User: The target is an MSP domain-containing protein from Cellvibrio, possibly just one domain of it: MEGTNTAVVGIGVDKQGIPFLAAKEIIVAPGQKILFAGPDEFIVVFKKKKSPNRKIENPSKNGVVVISVPNQIFEQSEFVEEFRKNSEVRFSYGVIVNGKELDPDIIVRRR

The starting minibinder, 81 residues long, is: NEEEEEEEEELEFLKILAELAVKFGAFVDIEGNIPYVYYKGRIYRIKMTEYDYSKRARLRKMARHFRKKGLYELADFLLSQ

Structure prediction before any mutation:
């Protein structure tokens, strides 16, 4: 079976219950999936109404959140200007675990 | 059914890689069925074939790869799963 292009993002929770990631930024490409996993329950929330999959709140199902980055993301009207200007599109998001939040970034870039 | 079992096994594999990423401060990117593990400033590409589709087979190949590279802590973690 052929696999998928998936970035795997582990979410840790420290002794005080605060979520953490190994990296503050992840770089992905159009058409890639981003799989978040760690705690049994968590939410991935995109900021400023700016989301790669048009969903602001992404609660976990079976301990994972999967974010699919559209193949045509740079051609979408809301992102075309940012891509033309910066050669990338940046998405701020939060990871919420037990009411505590971590705020990293996703950068979508051509490979 | 078989499709649901394959999806569950794939999810279990990916969750183990997520745990590895957290425990060791790594990042994992899977392109096709090829895992790329970014660890301590280096990139480790673990060769897989189309026959390496089970969770167990893939974990064992990754562990062998890390053992050959002297990364015994990663190999031991993967084999303990």

Where do they meet?

Model: The binder's first strand pairs with a target strand, with backbone hydrogen bonds from binder Val28, Ile30 and the loop residue Gly32 to target Val8, Thr6 and Thr4. The binder's first helix lies alongside, covering target Phe20, Leu35, Ala37 and the loop from Asn62 to Val64. All structures and effects on binding discussed here are computed, not measured.

User: What does mutating binder Val22 to Leu do?

Model: Val22, in the first helix, rests against target Gly10, Ile11, Gly12 and Phe20. The mutation is predicted to boost binding. Leu keeps target Gly10 and Phe20 and trades the others for target Leu21, so a longer hydrophobic side chain probably fills this patch better. Elsewhere, binder Ala18 leaves target Ala37, binder Glu31 loses a salt bridge to target Arg111, and binder Gly32 loses its hydrogen bond. This mutant becomes the baseline, the best design so far, on which further mutations are made.

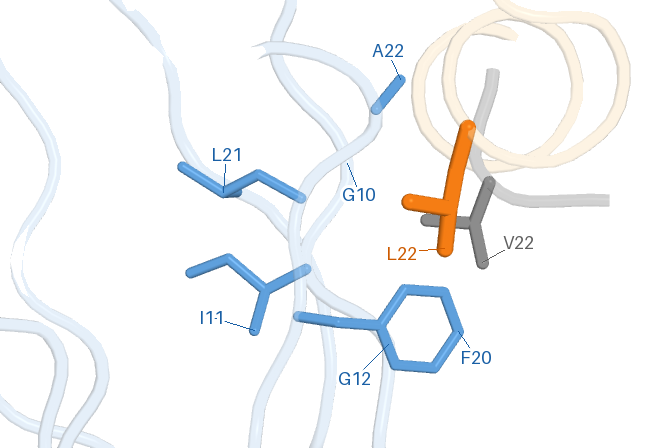
Binder Val22 to Leu, with the old side chain gray, the new one orange, and target residues including Gly10, Phe20 and Leu21 blue. These views use one predicted model apiece and draw its polar contacts as dashes; some don't hold up in repeat predictions, and the text doesn't count them.

User: And binder Leu14 to Glu?

Model: Leu14, in the same helix, lies against target Leu35. Predicted affinity falls. Glu still reaches that residue, but holding a carboxylate against a hydrocarbon surface likely costs it favorable interactions with water.

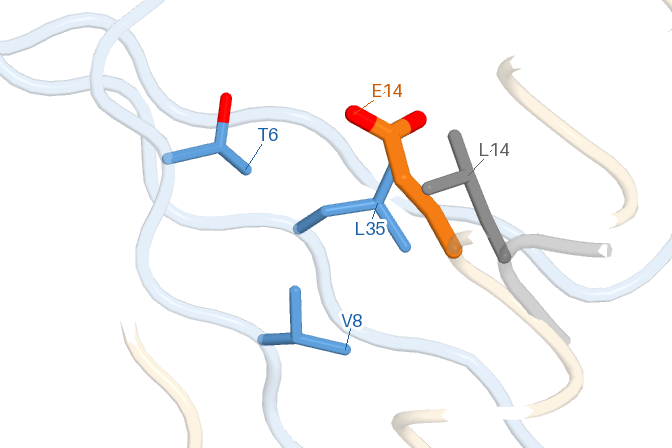
Binder Leu14 to Glu, beside target Thr6, Val8 and Leu35.

User: What about binder Lys15 to Gln?

Model: Lys15 extends from the helix to hydrogen-bond with the backbone of target Asn62 and lean on target Val64. The mutant is predicted to bind much worse. Gln keeps the nonpolar contact but loses the hydrogen bond, which suggests that this loop needs lysine's reach or its charged tip.

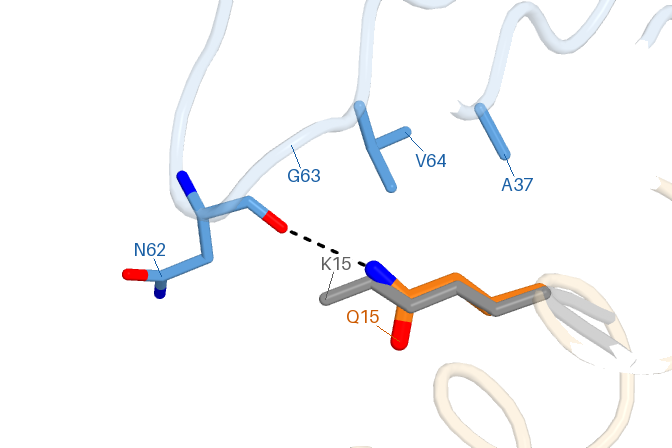
Binder Lys15 to Gln, near target Asn62, Gly63 and Val64.

User: How does binder Leu14 to Ile fare?

Model: This replaces the leucine on target Leu35 with its isomer, and predicted affinity falls sharply. Ile touches target Val8 as well as Leu35, so lost contacts are not the explanation. Its branching close to the backbone may suit the helix or the local packing less well.

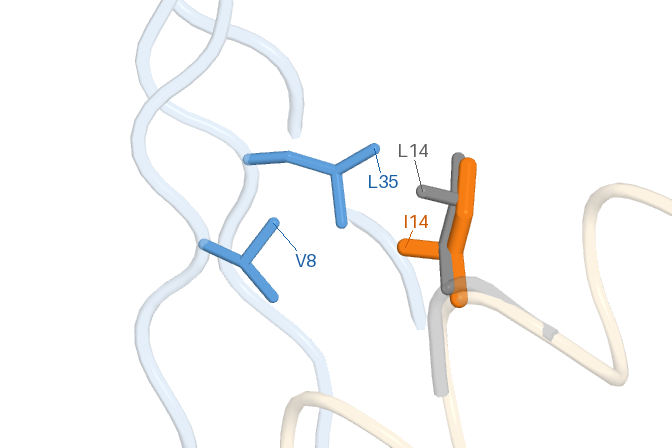
Binder Leu14 to Ile, with target Val8 and Leu35.

User: What if binder Leu22 goes to Gln?

Model: Leu22 sits against target Gly10, Phe20 and Leu21. The mutation is predicted to destabilize the complex greatly. Gln meets target Gly10, Gly12 and Phe20 but gives up Leu21. Since the side chains are broadly similar in size, the likely trouble is a polar amide on a greasy patch.

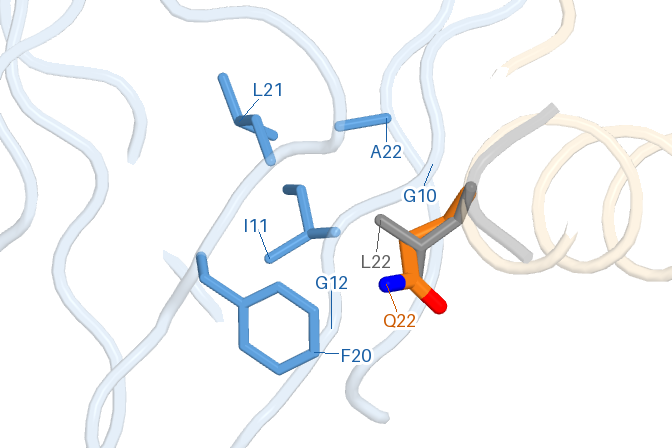
Binder Leu22 to Gln, among target Gly10, Gly12, Phe20 and Leu21.

User: And binder Leu17 to Ala?

Model: Leu17, also in the first helix, only grazes target Val8. The mutant underperforms badly in silico. No reliable bound arrangement emerges, so its contacts cannot be described. One possibility is that leucine's bulk supports the helix within the binder's own fold.

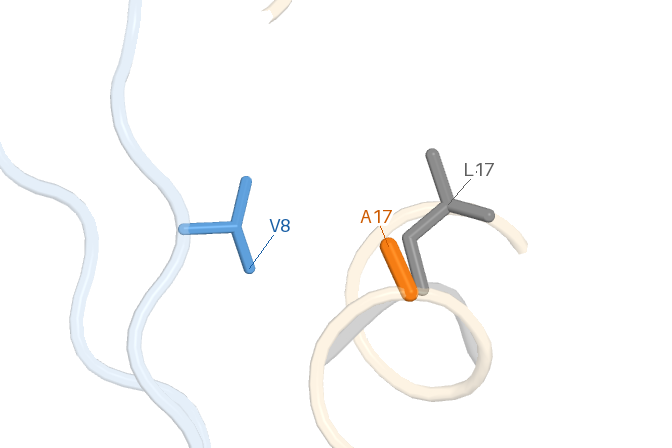
Binder Leu17 to Ala, with target Val8.

User: What about binder Lys15 to Tyr together with Leu17 to Met?

Model: In the baseline, Lys15 engages target Asn62 and Val64, while Leu17 skims target Val8. The pair is predicted to diminish binding severely. The binder shifts, with Tyr on target Ala37 and Met on target Val8. Binder Glu31 regains its salt bridge, but the hydrogen bond to target Asn62 goes, and binder Leu11, Leu22 and Val28 lose packing against target Val64, Leu21 and Val8, respectively. Losing lysine is a plausible cause, given the Gln result, though the two mutations cannot be separated here.

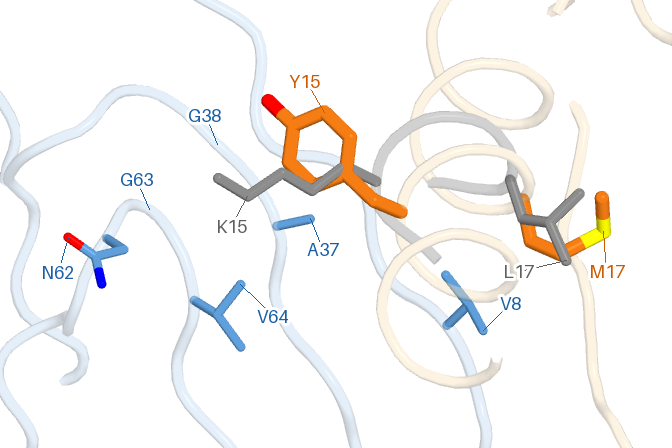
Binder Lys15 to Tyr and Leu17 to Met, near target Val8, Ala37, Asn62 and Val64.

User: What happens with binder Asp29 to Val?

Model: Asp29, in the pairing strand, hydrogen-bonds to target Gln32. Predicted affinity rises. Val gives up that bond and settles against target Ala7, while binder Ile30 stops packing against target Val8. Valine favors strand conformations and is easier to bury than a charge, and either property could account for the gain. The baseline now carries Leu22 and Val29.

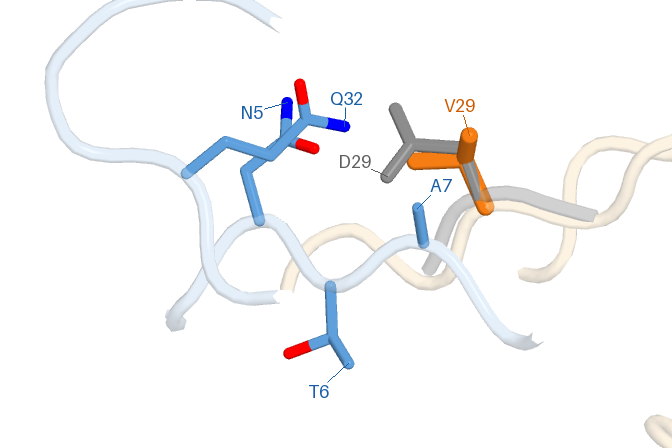
Binder Asp29 to Val, beside target Asn5, Thr6, Ala7 and Gln32.

User: And binder Leu14 to Glu with Gly25 to Arg?

Model: Leu14 contacts target Leu35, and Gly25, in the loop after the helix, just brushes target Ala22. This mutant is predicted to bind worse. Both new residues keep much the same contacts. Binder Leu22 adds target Gly12, binder Ile30 returns to target Val8, and binder Glu31 pairs with target Arg111. Glu14 is the likelier culprit, since it also underperforms alone.

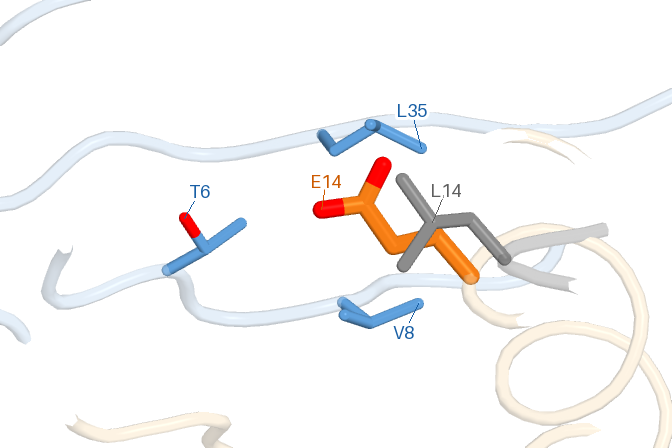
Binder Leu14 to Glu in the double mutant, with target Thr6, Val8 and Leu35.

User: What does binder Leu14 to Ala do?

Model: It trims the side chain facing target Leu35 to a methyl group, and is predicted to destabilize the complex. Ala still touches that residue, and binder Ile30 regains target Val8, but so small a side chain probably covers less of the hydrophobic surface.

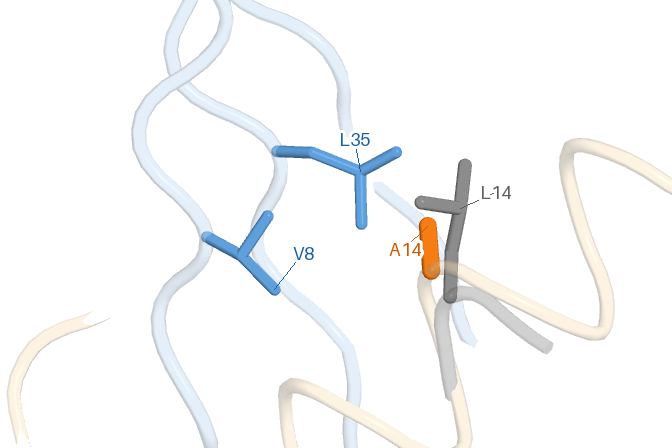
Binder Leu14 to Ala, beside target Val8 and Leu35.

User: How about binder Gly25 to Arg with Ser80 to Ala?

Model: Gly25 has only its glancing contact with target Ala22, and Ser80, in the third helix, has no lasting contact with the target. The mutant outperforms the baseline in silico. Arg lies against target Ala22 and hydrogen-bonds to its backbone, binder Lys15 adds target Gly63, and Ala80 stays off the interface. The arginine's bond is a plausible reason, but neither mutation is tested alone, and alanine could help by favoring its helix. Both join the baseline.

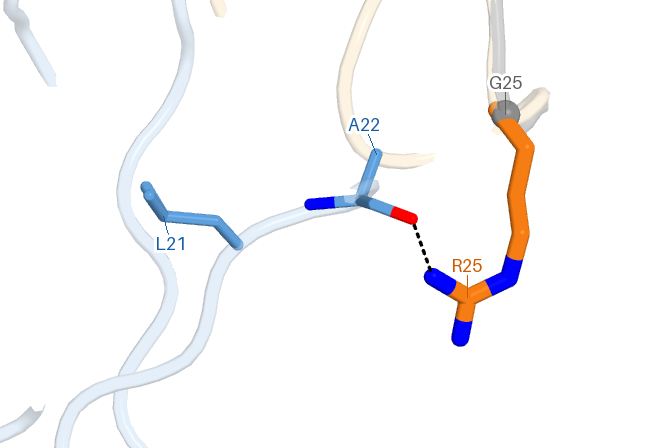
Binder Gly25 to Arg, next to target Leu21 and Ala22.

User: What about binder Glu12 to Lys with Leu14 to Glu?

Model: Glu12, in the first helix, makes no consistent target contact, while Leu14 rests on target Leu35. Predicted affinity falls steeply. Lys12 finds no partner on the target, and Glu14 stays on target Leu35. Binder Lys15 loses target Gly63 as binder Ile30 picks up target Val8. The charge at position 14 is again the probable cost.

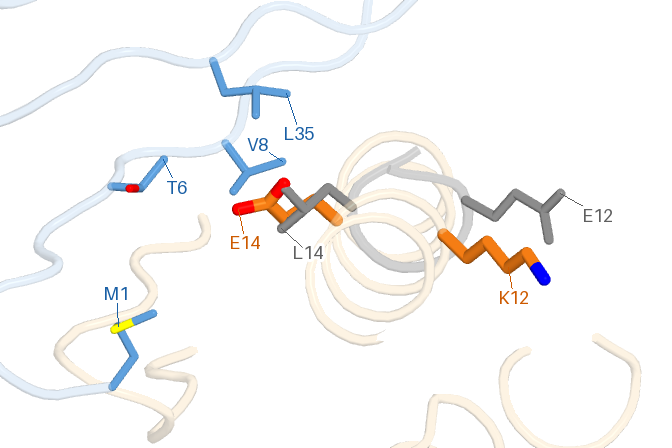
Binder Leu14 to Glu and Glu12 to Lys, with target Met1, Thr6, Val8 and Leu35.

User: And binder Glu10 to Leu with Leu14 to Glu?

Model: Glu10 is another first-helix residue off the interface, and Leu14 has its usual partner, target Leu35. The combination is predicted to diminish binding. Leu10 does not engage the target, Glu14 remains on target Leu35, and binder Lys15 and Ile30 change as in the previous mutant. The same mismatch of charge and surface likely applies.

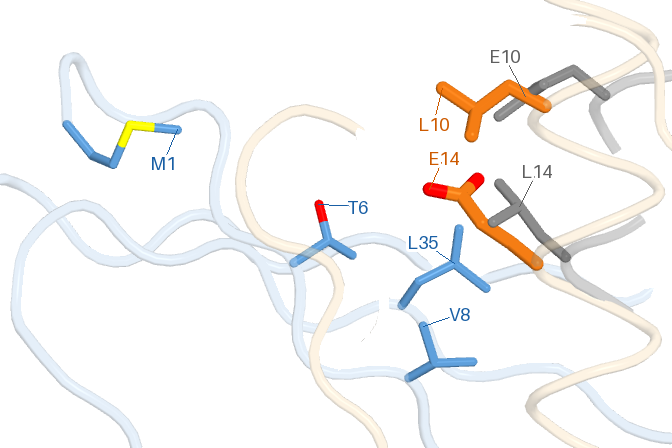
Binder Leu14 to Glu and Glu10 to Leu, with target Met1, Thr6, Val8 and Leu35.

User: What does binder Leu14 to Glu do alone on this baseline?

Model: With only the leucine on target Leu35 replaced, the mutant is predicted to bind far worse. Glu keeps that contact, and binder Arg25 gains a hydrogen bond to the backbone of target Leu21. Binder Ile30 replaces Val28 in packing against target Val8, and binder Lys15 loses target Gly63. Glu14 thus seems sufficient to explain the losses in both preceding pairs. Leu10 may soften the penalty, though the contacts do not show how.

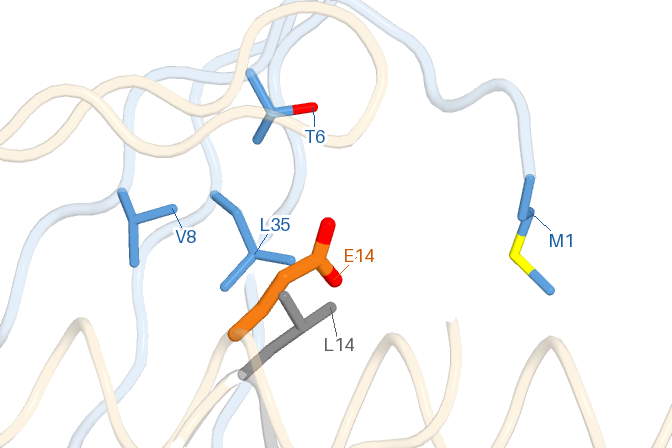
Binder Leu14 to Glu, near target Met1, Thr6, Val8 and Leu35.

User: What about binder Leu14 to Phe with Ala21 to Phe?

Model: Leu14 meets target Leu35, and Ala21, further along the helix, lightly touches target Val8 and Ala22. The mutant underperforms by a wide margin in silico. Phe14 spreads over target Met1, Thr6, Val8 and Leu35, and Phe21 over target Val9, Gly10 and Leu21 through Ala23. Binder Leu17 also gains target Val8, but binder Lys15, Leu22 and Val28 lose packing against target Gly63, Leu21 and Val8, respectively. One or both rings may crowd the interface, making new contacts at the expense of better-fitting ones.

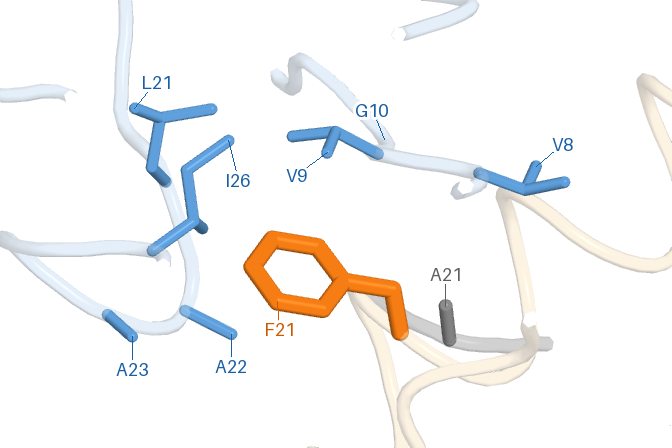
Binder Ala21 to Phe, among target Val9, Gly10, Leu21, Ala22 and Ala23.

User: How does binder Glu7 to Arg fare?

Model: Glu7, early in the first helix, has no persistent target contact. Predicted affinity is essentially unchanged. Arg makes none either, which probably explains why reversing the charge matters little. The baseline keeps Glu.

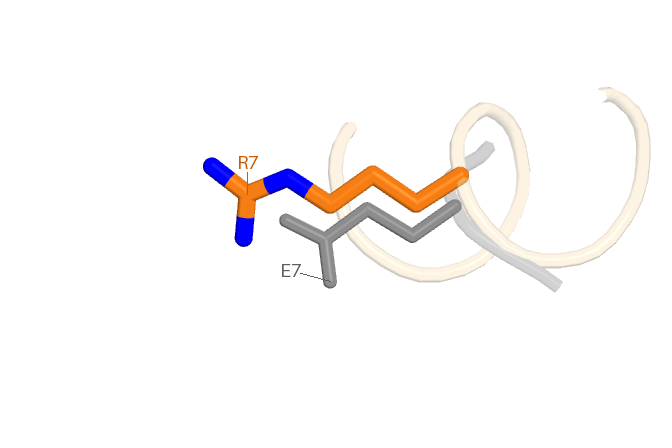
Binder Glu7 to Arg, with no target residue close enough to draw.

User: And binder Ser54 to Thr?

Model: Ser54 lies in a loop off the interface. The mutant is predicted to bind about as well as the baseline and is not kept. Thr also stays clear of the target, and the loop apparently tolerates its extra methyl group.

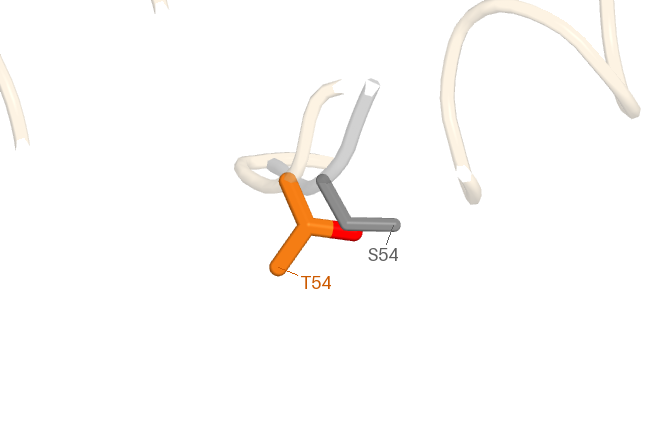
Binder Ser54 to Thr, with no target residue in drawing range.

User: What about binder Phe77 to Leu?

Model: Phe77, in the third helix, makes no sustained contact with the target. The mutation is predicted to destabilize the complex. Leu makes none either, so the interface contacts offer no explanation. The ring may help hold the binder's own fold together.

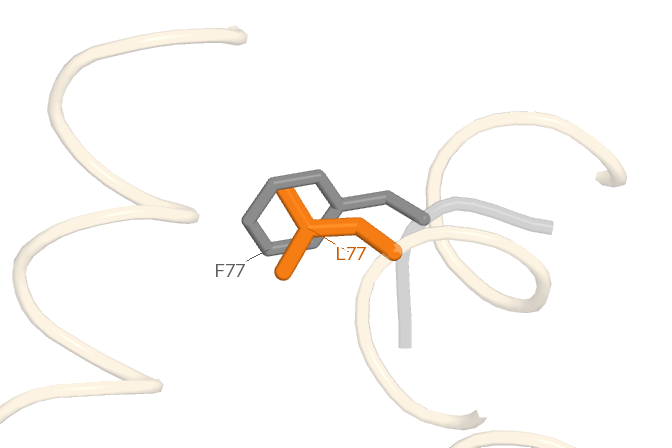
Binder Phe77 to Leu, with no target residue near enough to show.

User: And binder Glu9 to Gln?

Model: Glu9 sits in the first helix without a regular partner on the target. The mutant roughly matches the baseline in silico. Gln likewise finds no partner, so this charge seems unimportant, and the baseline stays as it is.

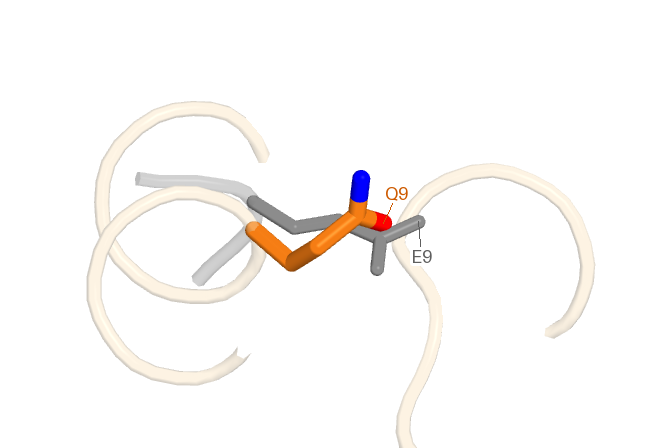
Binder Glu9 to Gln, with no target residue close enough to appear.

User: Which design comes out best overall?

Model: The binder carrying Val22 to Leu, Gly25 to Arg, Asp29 to Val and Ser80 to Ala is predicted to bind far better than the starting design, and its interface is modelled with confidence. Its sequence is: NEEEEEEEEELEFLKILAELALKFRAFVVIEGNIPYVYYKGRIYRIKMTEYDYSKRARLRKMARHFRKKGLYELADFLLAQ

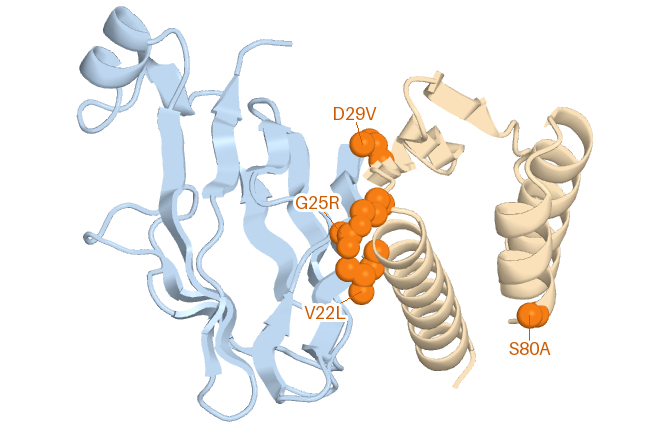
The whole final complex, with the target pale blue, the binder pale orange, and side chains that differ from the start as orange spheres.

User: So what does this target want from a binder?

Model: The predictions favor a paired strand beside a closely fitted, mostly hydrophobic helix face. Binder Val28, Ile30 and Gly32 supply backbone hydrogen bonds to target Val8, Thr6 and Thr4. Binder Phe27 and Val29 cover target Ala7, with valine preferred over aspartate at 29.

On the helix, they favor leucine at 14 against target Leu35, and leucine at 22 against target Gly10, Phe20 and Leu21. Lysine at 15 reaches the backbone of target Asn62, flanked by binder Leu11 on target Val64 and binder Ala18 on target Ala37. Arginine at 25 can bond to the backbone of target Ala22, although its predicted benefit appears only alongside binder Ala80.

They argue against a negative, smaller or beta-branched side chain at binder position 14, a polar one at 22, replacing Lys15, and placing aromatic rings at both 14 and 21. They also favor keeping binder Leu17 and Phe77, since a hydrophobic residue can matter even with little or no target contact.